# Fitting a helical minibinder to a sigma-70 region 2 protein

How can a small binder cover greasy side chains while satisfying the charges among them? That is the problem posed by the RNA polymerase sigma-70 region 2 domain-containing protein from Tuwongella immobilis, whose largely helical site mixes aromatic and aliphatic residues with arginines and carboxylates.

Target sequence: MTDTPRDPGDASFRRSLEFATLIQAHSDWLRGYLVALVRDVHHAEDLFQQTSFILWNKFDQYDPQRSFFAWACGVARGEALNFLRTQSRQRLVFSDEVANQLAEAFEASSHNEFEQRRAALELCLTRLPDDERSLVRECYADSEGVHRVAQRDDRSTQSVYNSLRRIRRKLLDCIQRRLNHWTAADKGDS

The binder has 65 residues, with two helices joined by a loop.

Starting design: MKKLTKKEKEKEKKKEKLLDKIDEVFEDVMEDMKKSGSSSSSFFKSPWELMKILMSIFDIPLSRV

All structures and binding effects here are computed, and none has been checked by experiment. Each step is compared with the baseline, the best design so far.

## Step 1: V25L and P47L

What happens with leucines replacing the binder's Val25, in helix 1, and Pro47, in helix 2?

Result: Predicted affinity falls sharply, and both changes are dropped. Val25 nestles against target Val35, Ala36 and Arg39, while Pro47 meets target Ala141 and Asp142. Leucine may be too bulky at either site, but the variant cannot be placed reliably, and neither change can be singled out.

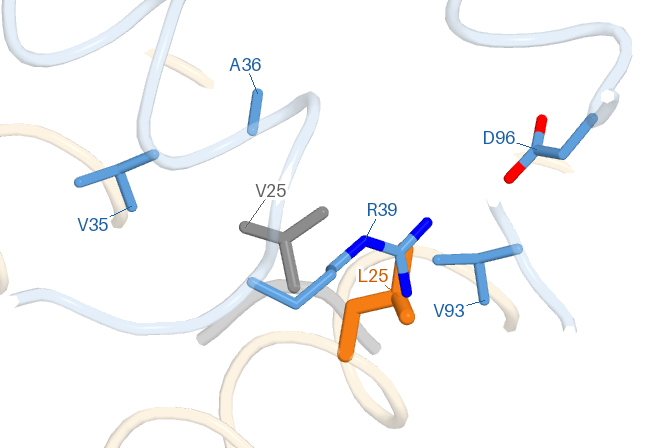
V25L overlaid on the baseline pose near target Val35, Ala36 and Arg39, with the old side chain gray, the new one orange and target residues blue. Here and below, any dashes link polar atoms that lie close in one sampled model; the text goes by what most predictions agree on, which may be fewer bonds.

## Step 2: D59S

How does the binder fare with a small, neutral serine replacing Asp59 in helix 2?

Result: The predicted effect is positive, and D59S enters the baseline. Aspartate forms a salt bridge with target Arg117, hydrogen-bonds to Gln176 and touches Leu172. Serine instead hydrogen-bonds to Arg117 through both backbone and side chain. A compact polar group may suit this spot, and a negative charge appears unnecessary.

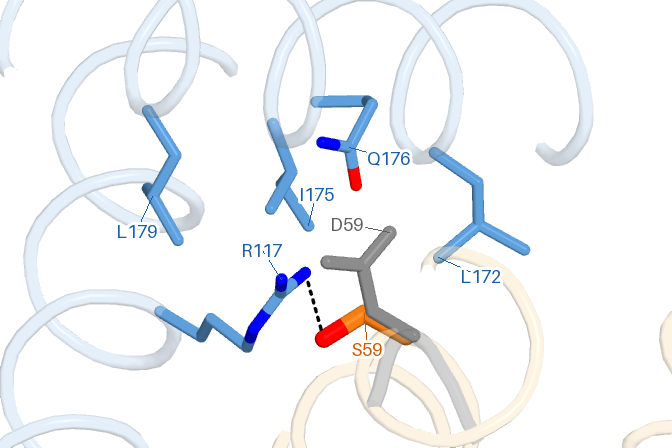
D59S beside target Arg117, Leu172 and Gln176.

## Step 3: I53N

What follows when the binder's Ile53, in helix 2, becomes polar?

Result: The change is predicted to be harmless, but brings no gain and is not kept. Isoleucine rests against target Asp28, whereas asparagine hydrogen-bonds to target Arg118. With charged neighbors on offer, one interaction plausibly compensates for the other.

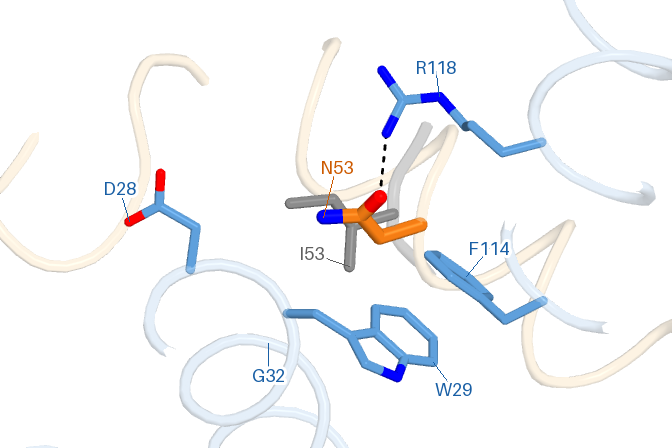
I53N among target Asp28, Trp29 and Arg118.

## Step 4: K21R and I60K

What do arginine at binder position 21, in helix 1, and lysine at 60, in helix 2, do together?

Result: The pair is expected to reduce affinity, so the baseline stands. Arg21 keeps lysine's contact with target Val98, adding a salt bridge to Glu97 and a hydrogen bond to Gln101. Lys60 pairs with target Glu113, but gives up isoleucine's packing against Ala105, Phe106 and Phe114 and lies near positive Arg117. Lost hydrophobic contact is a likely cause, although neither change is tested alone.

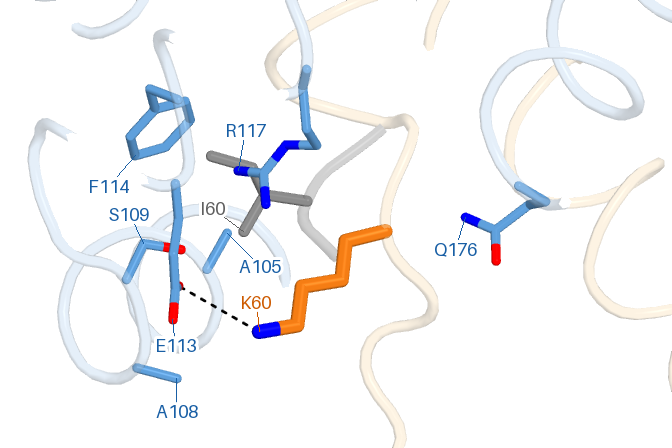
I60K near target Ala105, Glu113, Phe114 and Arg117.

## Step 5: D32S and M33L

How does the binder's first helix respond to serine at 32 and leucine at 33?

Result: Predicted affinity holds about steady, and neither change is adopted. Serine replaces a like-charge encounter with target Asp40 by a hydrogen bond, and leucine covers target Val41 as methionine does. Any benefit may be offset elsewhere, since binder Lys34 loses its salt bridge to target Glu144.

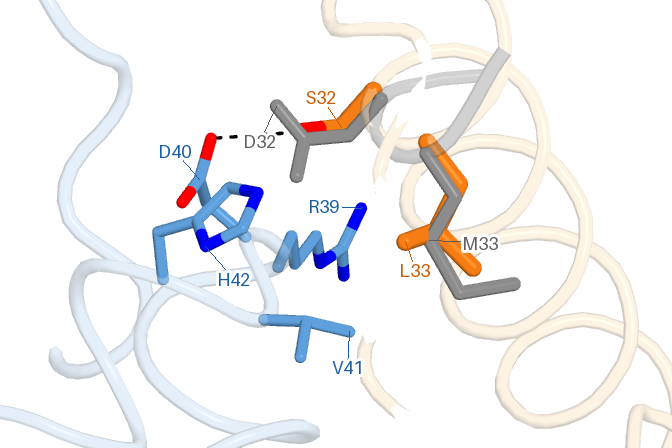
D32S and M33L alongside target Asp40 and Val41.

## Step 6: L18A

What comes of trimming the binder's Leu18, in helix 1, to alanine?

Result: The predicted effect is neutral, and leucine stays. It only grazes target Gln101, and alanine makes no lasting contact, so there is probably little to lose.

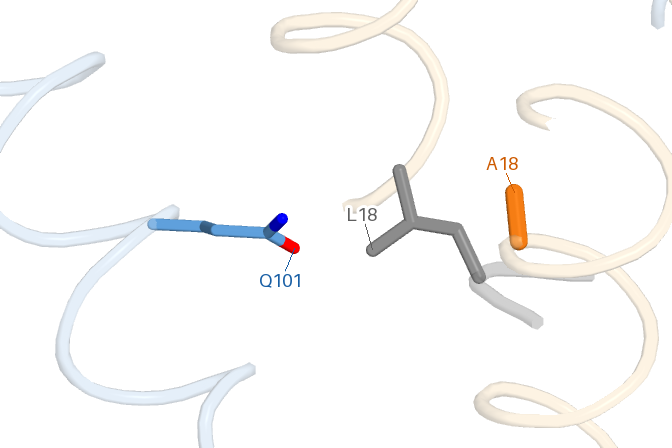
L18A opposite target Gln101.

## Step 7: V25R and R64G

Suppose the binder gains an arginine at 25, in helix 1, and trades the one at 64, near its C-terminus, for glycine. What then?

Result: This is predicted to be very harmful and is discarded. In the baseline, Val25 lies against target Val35, Ala36 and Arg39, while Arg64 touches target Ala105 and pairs with Glu113. The variant has no dependable bound arrangement. Crowding and repulsion near Arg39 could contribute, as could losing the salt bridge.

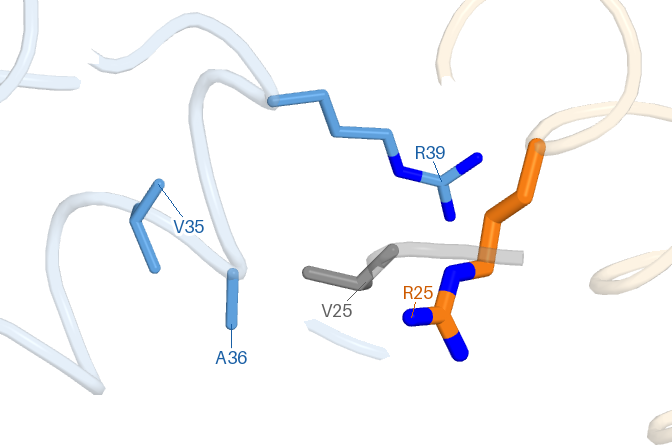
V25R superimposed on the baseline pose near target Val35, Ala36 and Arg39.

## Step 8: I57L and I60L

Does it matter if two isoleucines in the binder's second helix become leucines?

Result: Little change in affinity is expected, and the baseline remains. Position 57 keeps target Gly32 and Phe106, exchanging Trp29 and Phe114 for Tyr33. Position 60 keeps target Phe106 and Arg117, exchanging Ala105 and Phe114 for Glu113. This aromatic patch seems to accept differently branched hydrocarbons.

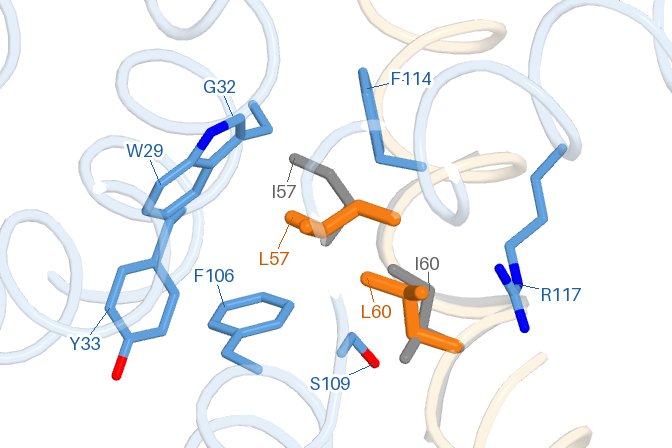
I57L and I60L amid target Trp29, Tyr33, Phe106 and Phe114.

## Step 9: D32E and I57L

How does I57L fare alongside a longer acid at binder position 32?

Result: The pair is predicted to be harmless, without earning a place in the baseline. Glutamate, like aspartate, sits near the negative charge of target Asp40. Leu57 loses target Trp29 but retains Gly32, Phe106 and Phe114. Preserved chemistry at both sites probably explains the similar outcome.

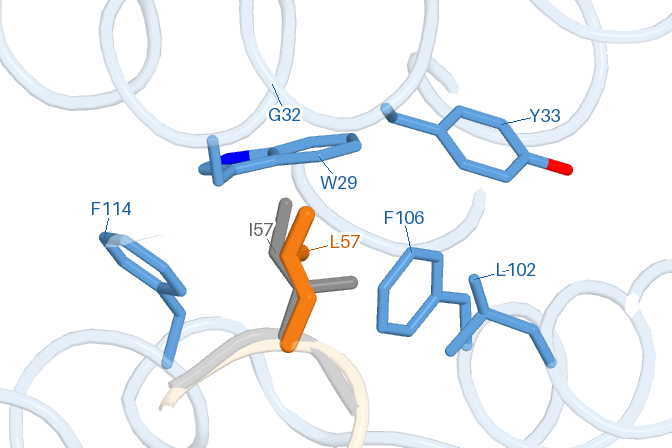
I57L with target Trp29, Gly32, Phe106 and Phe114.

## Step 10: R64K

What is the effect of swapping the binder's Arg64 for lysine?

Result: Predicted affinity scarcely moves, so arginine remains. Lysine preserves the contact with target Ala105 and the salt bridge to Glu113. It also avoids arginine's close approach to target Arg117, which suggests that this repulsion costs little.

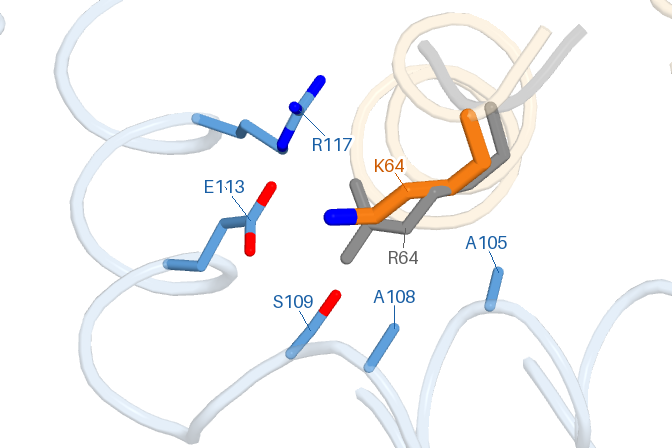
R64K near target Ala105, Glu113 and Arg117.

## Step 11: K34R and S59D

What if the binder's Lys34, in helix 1, becomes arginine while position 59 returns to aspartate?

Result: The predicted effect is roughly neutral, and neither change is carried forward. Arg34 trades lysine's salt bridge with target Glu144 for packing against Ser143 and Glu144 and a hydrogen bond to the Ser143 backbone. Asp59 regains its links to target Arg117 and Gln176. Given step 2, K34R might offset a cost of aspartate, but the contacts do not settle this.

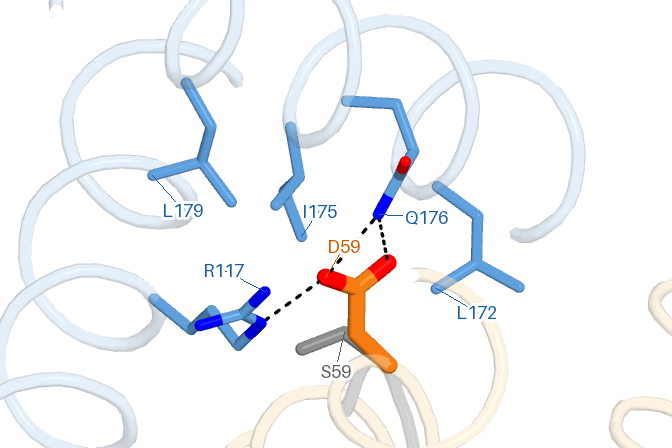
S59D next to target Arg117 and Gln176.

## Step 12: P47D and S59K

How does the binder's second helix take an acid at 47 and a base at 59?

Result: A large drop in affinity is predicted, and the pair is rejected. Baseline Pro47 meets target Ala141 and Asp142, while Ser59 hydrogen-bonds to target Arg117. Each replacement could bring like charges together, though this is inference because the variant's placement is uncertain.

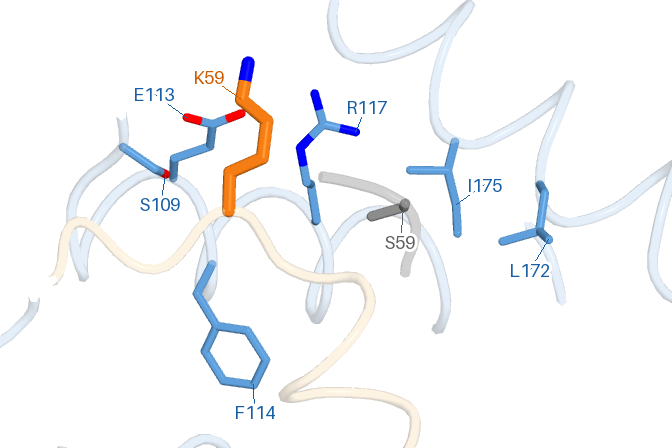
S59K laid onto the baseline pose near target Glu113, Arg117 and Leu172.

## Step 13: D32E and M55L

What does D32E do when paired with leucine in place of the binder's Met55, in helix 2?

Result: Predicted affinity rises, and both changes join the baseline. Glu32 stays beside target Asp40 and loses aspartate's hydrogen bond to the Val41 backbone. Leu55 keeps target Leu121 and Arg168 while shifting from Leu171 to Leu172. Leucine is less flexible than methionine and may fit this hydrophobic patch more economically. The neutral result with D32E in step 9 hints at that explanation, but M55L is never isolated.

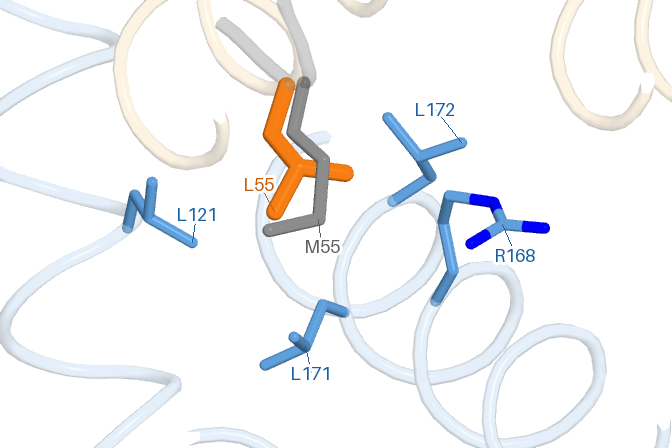
M55L among target Leu121, Arg168, Leu171 and Leu172.

## Step 14: L54P

What happens with proline at binder position 54, midway along helix 2?

Result: The predicted effect is strongly negative, so leucine is retained. It lies against target Gly32 and Ala36, small residues that allow close packing. No trustworthy complex emerges for the variant. Proline lacks the amide hydrogen needed within a helix and probably distorts this one.

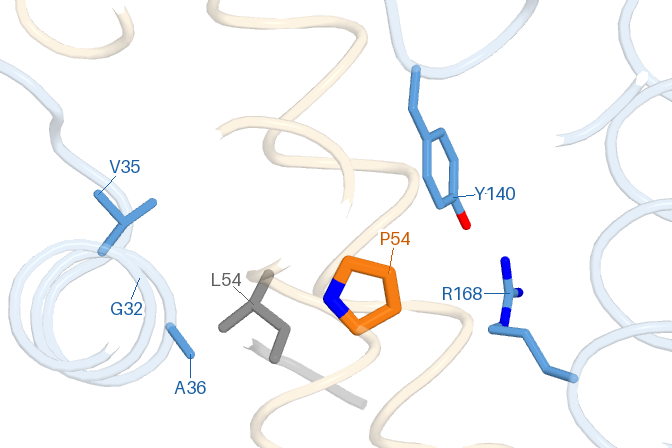
L54P overlaid on the baseline pose beside target Gly32, Val35 and Ala36.

## Step 15: S38D and R64K

How does an aspartate at 38, in the binder's loop, combine with R64K?

Result: Affinity is expected to stay about the same, and the baseline is unchanged. The backbone of Ser38 hydrogen-bonds to target Ser143, whereas Asp38 finds no consistent partner. Lys64 again preserves contact with target Ala105 and Glu113. The loop's hydrogen bond at this position appears dispensable.

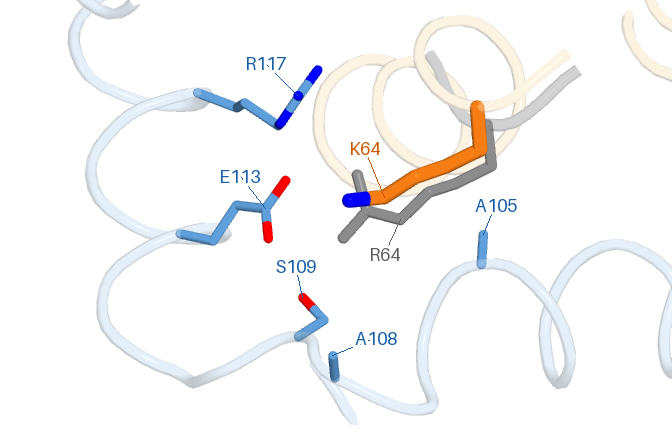
R64K facing target Ala105, Glu113 and Arg117.

## Step 16: F43G and I57P

What follows from glycine at 43, in the binder's loop, and proline at 57, in helix 2?

Result: These changes are expected to reduce affinity greatly, and both are set aside. Phe43 is surrounded by target Arg31, Val41, Ala44, Glu45 and Phe48, while Ile57 reaches target Trp29, Gly32, Tyr33, Leu102, Phe106 and Phe114. The variant cannot be positioned with confidence. Losing the aromatic ring, disrupting the helix, or both could be responsible.

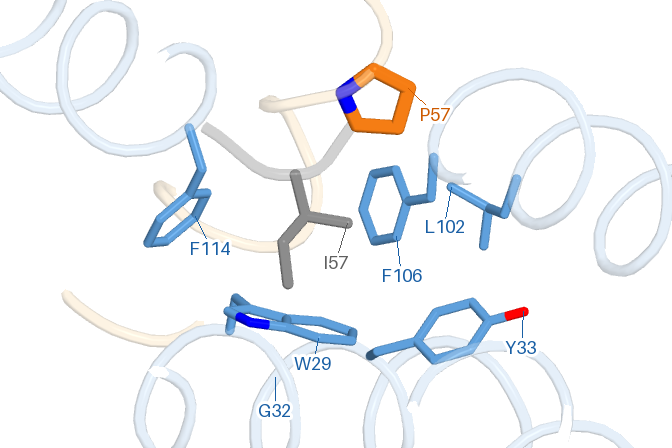
I57P superimposed on the baseline pose among target Trp29, Tyr33, Phe106 and Phe114.

## What this target wants from a binder

The best design overall carries D32E, M55L and D59S. It has higher predicted affinity than the start and a confidently modeled interface.

Final design: MKKLTKKEKEKEKKKEKLLDKIDEVFEDVMEEMKKSGSSSSSFFKSPWELMKILLSIFSIPLSRV

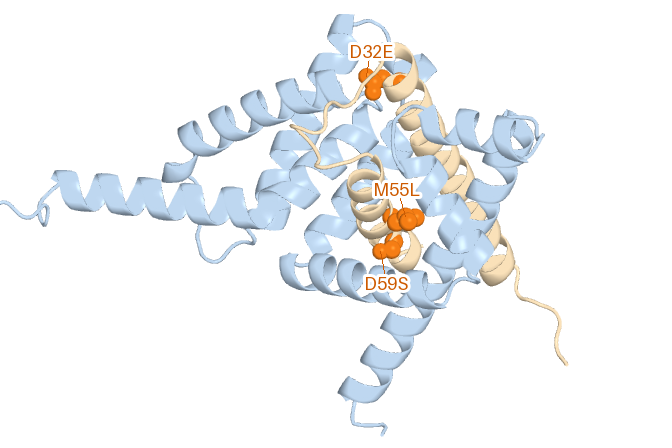
The final complex, with the target pale blue, the binder pale orange and the side chains from D32E, M55L and D59S as orange spheres.

The predictions favor an unbroken second helix with hydrophobic side chains at the center of the interface. Binder Leu54 covers target Gly32 and Ala36, Leu55 meets target Leu121 and Leu172, and isoleucine or leucine at 57 and 60 fits around target Phe106. Binder Phe43 and Trp48 add broad aromatic packing, although the former is changed only in a pair and the latter never.

Around this core, the models favor serine at binder position 59, beside target Arg117, and accept either arginine or lysine at 64, opposite target Glu113. Acids along the binder's first helix pair with target Arg39, Arg165, Arg168 and Arg169. Binder positions 18 and 53 tolerate the replacements tried, as do 32, 33 and 38 in combinations.

The predictions argue against proline in the middle of helix 2. More tentatively, because the evidence comes from paired changes, they favor keeping the binder's compact Val25 and Pro47 and avoiding lysine at 59 or 60, close to the target's Arg117.